# Substitutions in an antibody Fv against a peptidase U32 domain

The target is a peptidase family U32 C-terminal domain-containing protein from Bacillales.

Target sequence: MFGIHGKKTTFDFAGLVLHYDEKKQIVTLQQRNFFKQGDEVEFFGPEIENFTCKIETIWDEKGNELDAARHPLQIVKFKLDQKVYPSNMMRKGK

Starting heavy and light chains, each numbered sequentially: VH: EVQLVESGGGLIQPGGSLRLSCAASGFTFSSSDMSWVRQAPGKGLEWVSVIITDWYRKYADSVKGRFTISRDNSKNTLYLQMNSLRAEDTAVYYCARLDRLARYYWGQGTLVTVSS VL: DIQMTQSPSSVSASVGDRVTITCRASQGIYDNLAWYQQKPGKAPKLLIYAASSLQSGVPSRFSGSGSGTDFTLTISSLQPEDFATYYCQQFQNQVRMTFGPGTKVDIK

Structure prediction before any mutation:
């Protein structure tokens, strides 16, 4: 029996979804731990099934490109092709 | 002004139970990360638990299975249910709130003494 | 997990002395570090956040520096009211608060 698990053995809670723009497919996320371009992450929480994706370009609120979300509670945006809702959560493998 | 007021501490025997409360005001409680941190007499600060939203809770290994963090957003109150208490749980228990500038605000603490 | 260490564990100093306390993280945390002061019987008080940003109401004799893994709290001219224990705390992982073991500053 295959277990479809969505979780690695050790995960860090990394962000809280604040908003999702369906037309642009851009998530607005509040940072809770360091993450960078290229990280594999998992979204989870109410009203969605867990899914994984790879973080591509990250922007700050002013539209500047970032290589990483490194500041506590920093609000960042990035492309996300699946819908998420406010209070959904993002985590990454250690 | 942010205020955090802990209550519910006291003297309890090993194996007993106690519920701590933290009354919060001066911020949007339901959207804040809330934590419990403890300090044994003469010792350093030890993180105990966090609650993020209503769905995510995490505990220090030393308290997993014995302590439960919860919140009542209608009362702006954070709770810590402590079961199967041990002598090593003796400490001042602080509630702490993470603000939007990534700064922690602390209550004044409530003392829990676990002794025969 | 990020582990924090502090040095020294205690220091005795005279009023007017320059006091330096160091904190090390087990992995890079950029500038995601805070410093707290705690007096006996009181809750911790925030002094410095983001490694070097002075919290409102904190005297300018306190300063913080460093990035990456090595951080310093400096008290440029020690005052009698600065008798306390000082803790560093990492902010990289905001879910689990991780503190250094503390540095006790005694005024001679």

All structures and binding effects described here come from computational prediction, not laboratory measurement.

## Step 1: Light Q94L

How would you characterise the binding outcome of light Q94L?

Result: Predicted binding improves. Gln94 hydrogen-bonds to target Gln31 and the backbones of Arg32 and Leu73. Leucine gives up the side-chain bonds but keeps the backbone-to-backbone bond with target Arg32, and packs against Leu73 as well as Arg32 and Pro72. Nonpolar packing seems worth more here than the lost bonds. Q94L enters the parent sequence, the best design so far.

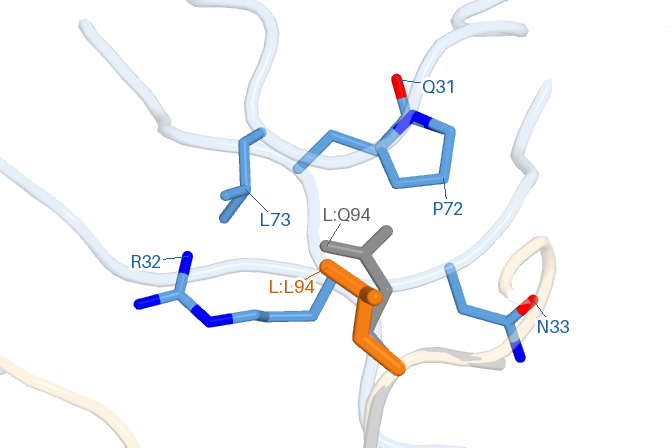
Light Q94L near target Gln31, Arg32, Pro72 and Leu73, with the old side chain gray, the new one orange and the target blue. In every panel, a dashed line is a polar contact in that particular model; some don't hold up in repeat predictions, and the text doesn't count them.

## Step 2: Light N93S

Where does light N93S stand relative to the parent sequence?

Result: Behind it in predicted binding. Asn93 rests against target Asn33, whereas the shorter serine only grazes Arg32 and Asn33, probably for lack of reach. Light Tyr30 also loses a hydrogen bond to target Arg70. Asn93 stays.

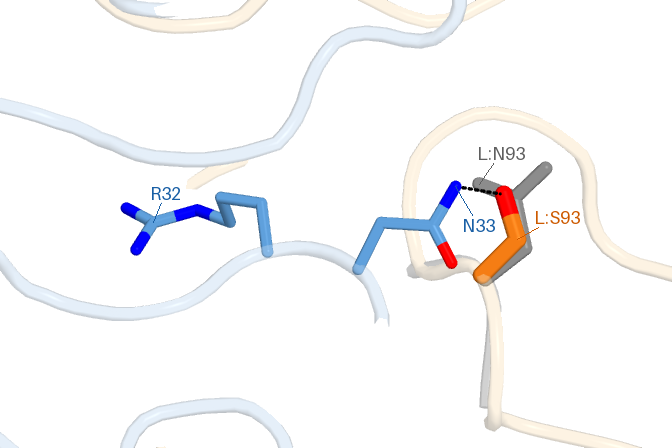
Light N93S beside target Arg32 and Asn33.

## Step 3: Heavy W55G

In which direction does heavy W55G shift affinity?

Result: Sharply downward, the model predicts. Trp55 lies against target Pro46 and Met89. The glycine variant cannot be placed reliably on the target, so its contacts are unknown, but losing a broad ring and loosening the loop are plausible causes. Trp55 is kept.

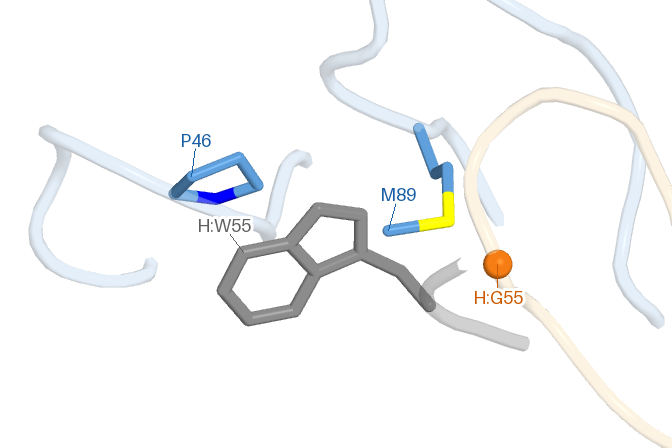
Heavy W55G, overlaid on the earlier design's pose, with target Pro46 and Met89.

## Step 4: Heavy Y56F

Does heavy Y56F retain, exceed or fall short of the parent sequence's binding?

Result: It is predicted to far exceed it. Without its hydroxyl, the ring keeps target Phe13 and Phe44 and adds Met89. Nearby, heavy Trp55 gains target Phe44 and Gly45, and heavy Thr53 meets target Ser87, although a few contacts elsewhere lapse. This hydrophobic patch appears to prefer a wholly nonpolar ring. Y56F is carried forward.

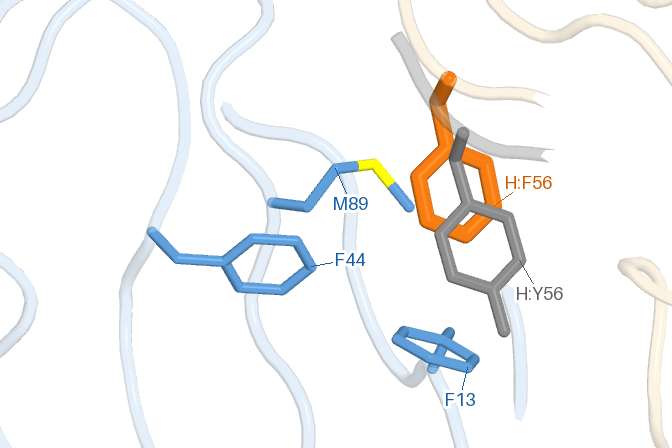
Heavy Y56F among target Phe13, Phe44 and Met89.

## Step 5: Light N93W

If light N93W were made, would the antibody lose grip on the target?

Result: Yes, its modelled grip loosens greatly. Tryptophan keeps the contact with target Asn33 and adds Asp12, while heavy Lys58 leaves target Phe13. The contacts do not clearly explain so large a drop, though a bulky ring may suit these polar neighbours poorly. Asn93 remains.

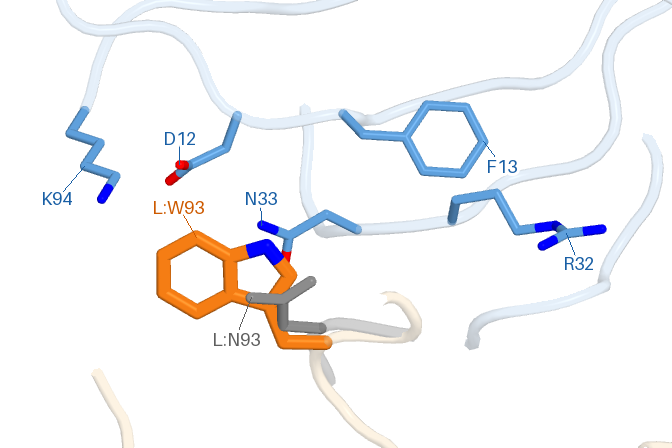
Light N93W near target Asp12, Arg32 and Asn33.

## Step 6: Heavy I52V

What is the binding outcome of heavy I52V?

Result: Predicted binding is badly impaired. Ile52 only brushes target Arg32, and valine actually gains packing against Phe13. However, heavy Thr53 loses target Ser87, and heavy Trp55 loses target Phe44 and Gly45. Isoleucine may help position the rest of this loop, CDR-H2, and it stays.

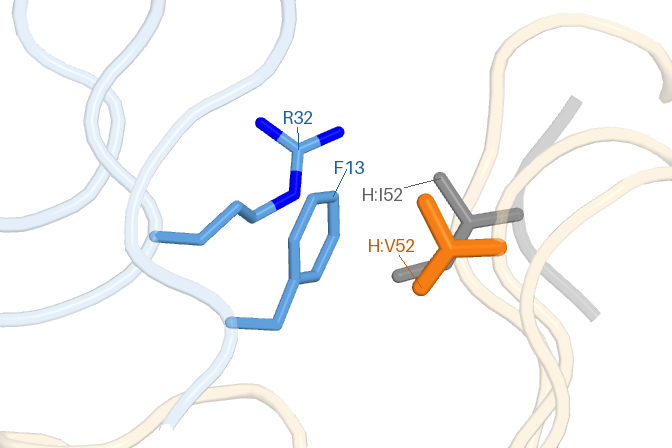
Heavy I52V with target Phe13 and Arg32.

## Step 7: Heavy W55V

Where does heavy W55V stand against the parent sequence?

Result: Far behind in computed binding. Trp55 spans target Phe44, Gly45, Pro46 and Met89 and hydrogen-bonds to the Ser87 backbone. Valine reaches only Met89 and has no side-chain donor, suggesting that hydrophobicity alone is not enough here. The substitution is dropped.

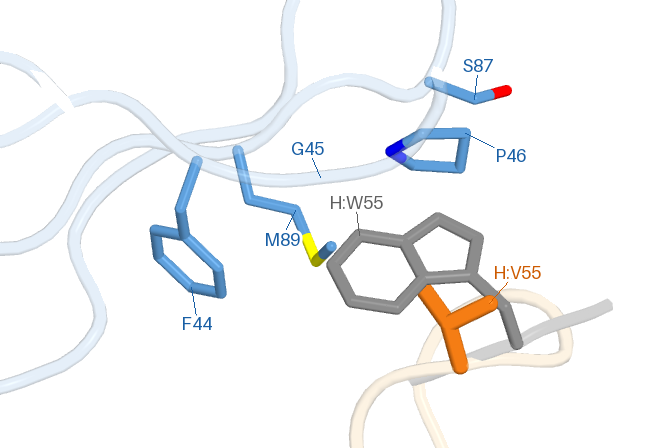
Heavy W55V with target Phe44, Gly45, Pro46, Ser87 and Met89.

## Step 8: Light F91L

Which way does light F91L move affinity?

Result: Upward; affinity is predicted to rise. Phe91 presses on target Pro72, which leucine hardly reaches. Meanwhile, heavy Ala102 picks up that proline, and heavy Ile52 meets target Leu16. The smaller side chain may let the heavy loops settle closer, since its own contacts do not explain the gain. F91L joins the parent sequence.

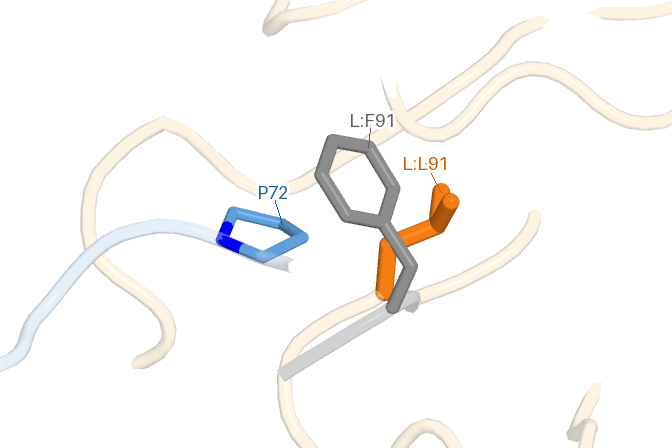
Light F91L beside target Pro72.

## Step 9: Light N32I

Does light N32I match, exceed or fall short of the parent sequence?

Result: Its predicted binding falls far short. Both side chains touch target Pro72, but only asparagine hydrogen-bonds to the backbone of Arg70. Isoleucine probably leaves that backbone group without a partner, and it reaches no new target residue in return. Asn32 is retained.

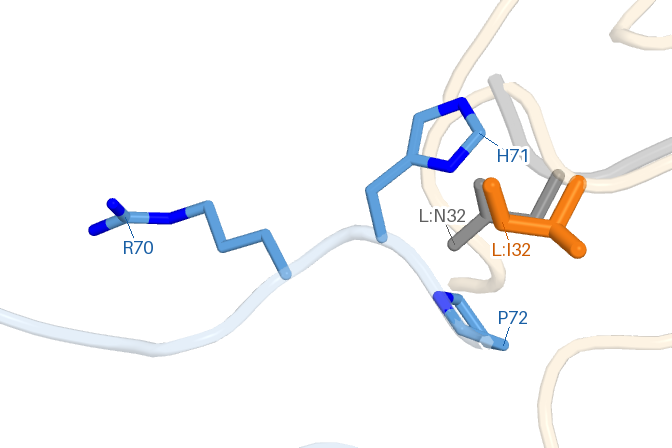
Light N32I near target Arg70, His71 and Pro72.

## Step 10: Heavy T53G

Would heavy T53G cost the antibody some of its grip?

Result: Yes, its grip is expected to loosen. Thr53 sits against target Leu16 and Ser87, while glycine makes no lasting contact. Lost packing, perhaps with added loop flexibility, is the likely cost. Thr53 stays.

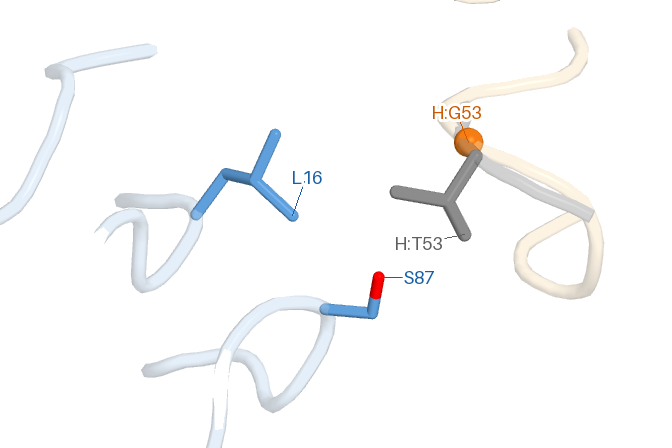
Heavy T53G with target Leu16 and Ser87.

## Step 11: Heavy T53I

How would you describe binding after heavy T53I?

Result: Essentially unchanged in the prediction. Isoleucine covers target Leu16 and Ser87 just as threonine does. Taken with the glycine result, this suggests that filling the space matters more than the hydroxyl. With no clear gain, the parent sequence keeps threonine.

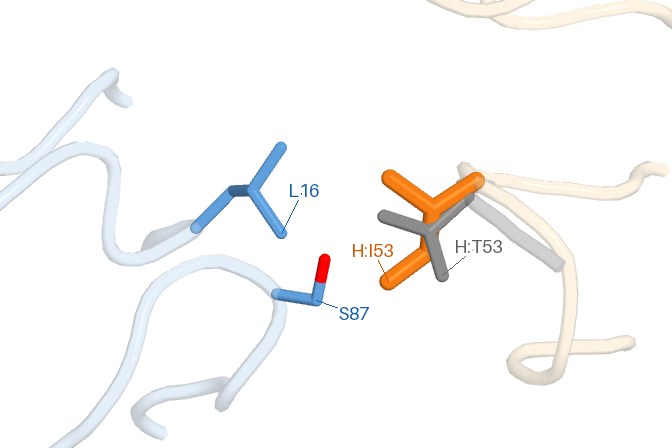
Heavy T53I with target Leu16 and Ser87.

## Step 12: Heavy R100P

Where does heavy R100P place relative to the parent sequence?

Result: About level in modelled binding. Arginine and proline both merely skim target Leu73, so removing the charge and constraining the backbone seem to matter little at this point in CDR-H3. Arg100 remains.

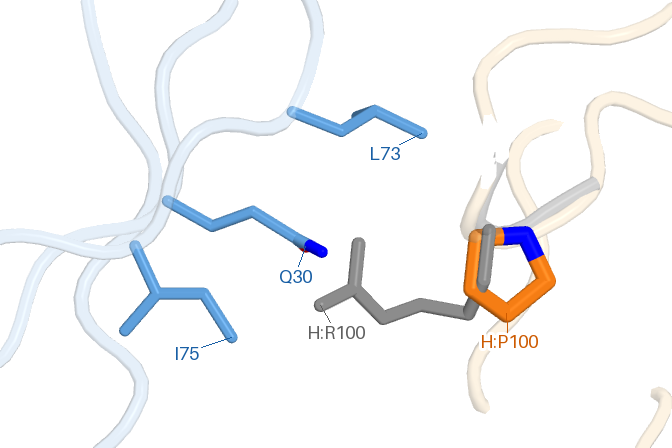
Heavy R100P near target Gln30, Leu73 and Ile75.

## Step 13: Heavy R100T

In which direction does heavy R100T shift affinity?

Result: Neither; predicted affinity stays about the same. Threonine, like arginine, scarcely meets target Leu73. Heavy Ala102 gains packing on that leucine without evident benefit. Position 100 looks peripheral, and the parent sequence is unchanged.

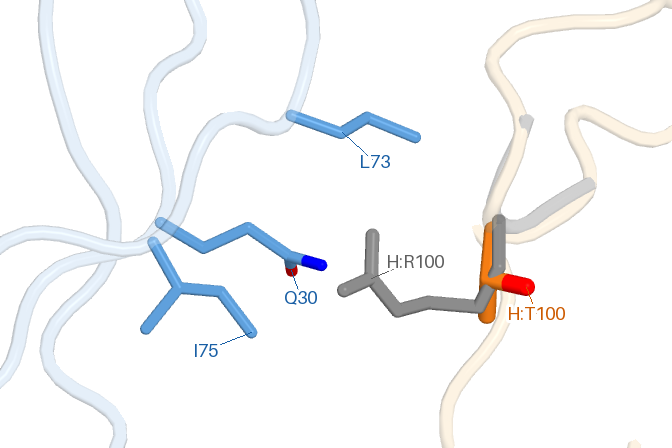
Heavy R100T near target Gln30, Leu73 and Ile75.

## Step 14: Light L94F

Does light L94F retain, exceed or fall short of the parent sequence's binding?

Result: It falls far short in the prediction. Phenylalanine still contacts target Arg32, Pro72 and Leu73, but the backbone-to-backbone hydrogen bond with Arg32 disappears. The larger ring may push the two backbones out of alignment. Leu94 is kept.

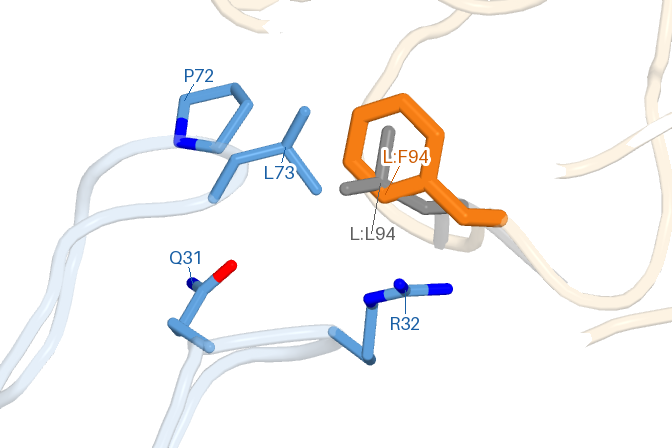
Light L94F among target Gln31, Arg32, Pro72 and Leu73.

## Step 15: Heavy W55V

If heavy W55V were made with light Leu91 now in place, would the antibody lose grip?

Result: Yes, its computed grip loosens. Valine again holds only target Met89, giving up Phe44, Gly45, Pro46 and Ser87, including the hydrogen bond. Heavy Phe56 also loses target Phe44. The penalty is milder than in step 7 but still plain, so Trp55 stays.

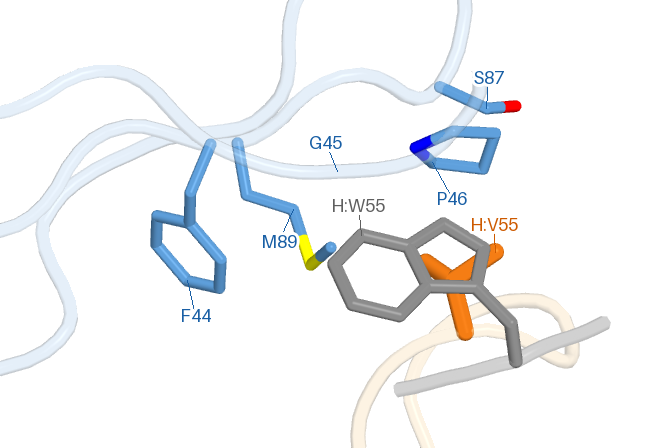
Heavy W55V beside target Phe44, Gly45, Pro46, Ser87 and Met89.

## Step 16: Light D31T

What does light D31T do to binding?

Result: Predicted binding is about unchanged. Asp31 makes only glancing contact with target His71, and threonine has no consistent partner, so there is apparently little to lose. The substitution is not adopted.

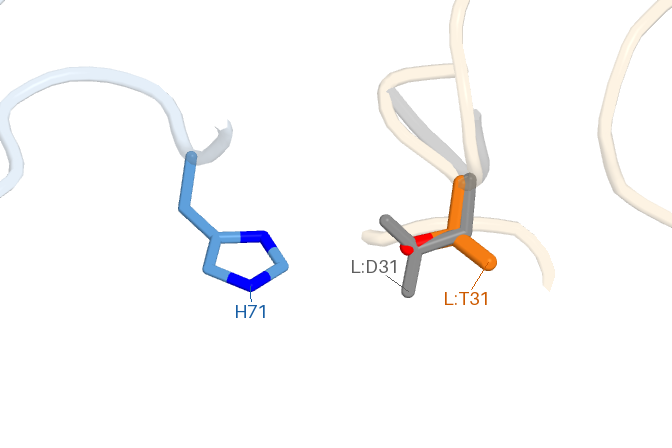
Light D31T near target His71.

## Step 17: Heavy I52T

How does heavy I52T compare with the parent sequence?

Result: It is far behind in predicted binding. Ile52 now rests on target Leu16, while the threonine variant yields no trustworthy placement from which to read contacts. Both threonine and valine are shorter than isoleucine, hinting that its full nonpolar bulk is needed. Ile52 remains.

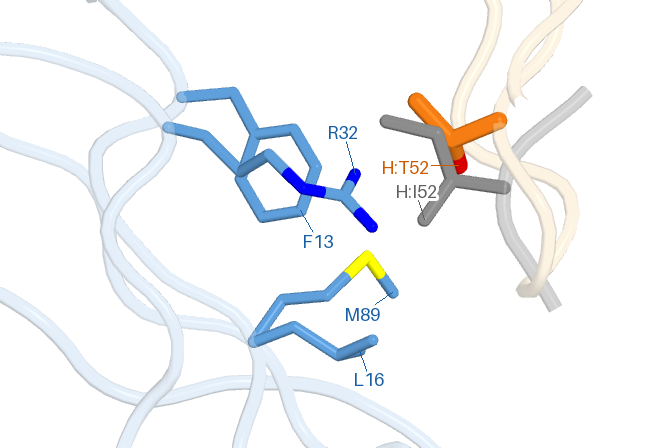
Heavy I52T with target Phe13, Leu16, Arg32 and Met89.

## Step 18: Light L94D

Would the antibody lose grip with light L94D?

Result: Yes, its grip is predicted to loosen greatly. Aspartate still touches target Arg32, but loses the backbone hydrogen bond to it and the packing on Pro72 and Leu73. No salt bridge forms in return, and burying a charge by these nonpolar residues is probably costly. Leu94 stays.

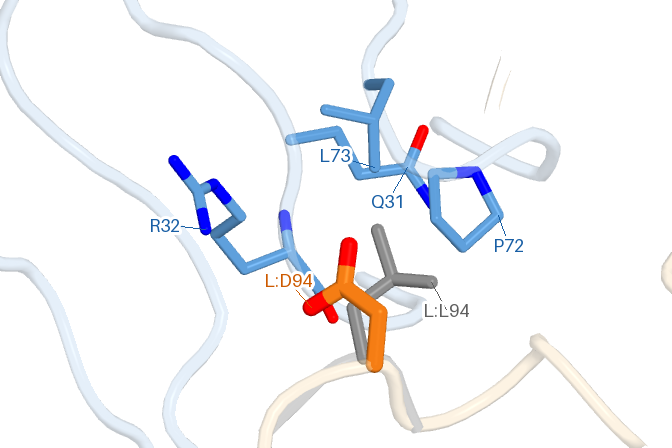
Light L94D among target Gln31, Arg32, Pro72 and Leu73.

## What this target wants from a binder

The best design combines heavy Y56F with light F91L/Q94L. It is predicted to bind far better than the start, with a confidently modelled interface.

Final sequences: VH: EVQLVESGGGLIQPGGSLRLSCAASGFTFSSSDMSWVRQAPGKGLEWVSVIITDWFRKYADSVKGRFTISRDNSKNTLYLQMNSLRAEDTAVYYCARLDRLARYYWGQGTLVTVSS VL: DIQMTQSPSSVSASVGDRVTITCRASQGIYDNLAWYQQKPGKAPKLLIYAASSLQSGVPSRFSGSGSGTDFTLTISSLQPEDFATYYCQQLQNLVRMTFGPGTKVDIK

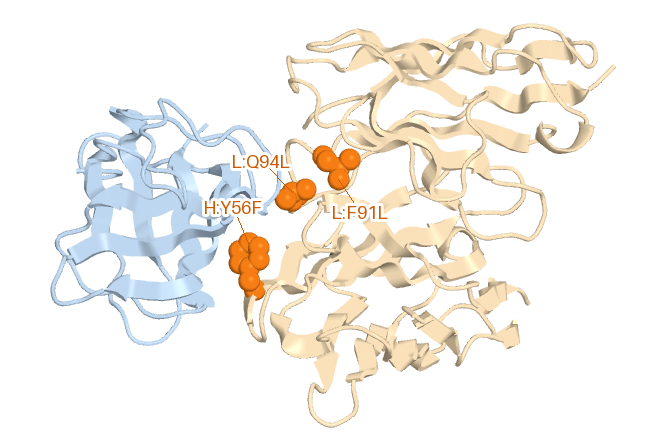
The whole final complex, with the target pale blue, the binder pale orange and the side chains that differ from the start as orange spheres.

On the heavy chain, the predictions favor aromatic rings against the target's hydrophobic patch. Trp55 covers target Phe44, Gly45, Pro46 and Met89 and bonds to the Ser87 backbone, while heavy Phe56 meets target Phe13, Phe44 and Met89. Supporting them, position 52 does best with isoleucine, and position 53 accepts threonine or isoleucine. Heavy Asp33 forms a salt bridge with target Arg32, though no substitution tests its value.

On the light chain, they favor a medium-sized nonpolar side chain, leucine, at position 94, where it packs against target Arg32, Pro72 and Leu73 while preserving the backbone hydrogen bond. Leucine also outperforms phenylalanine at light 91. Asparagine is preferred at light 93 and at light 32, where it bonds to the backbone of target Arg70.

The predictions argue against shrinking heavy 52, 53 or 55, placing an aromatic ring or a negative charge at light 94, or removing the hydrogen bond at light 32. Heavy 100 and light 31 tolerate the substitutions tried but gain nothing clear from them.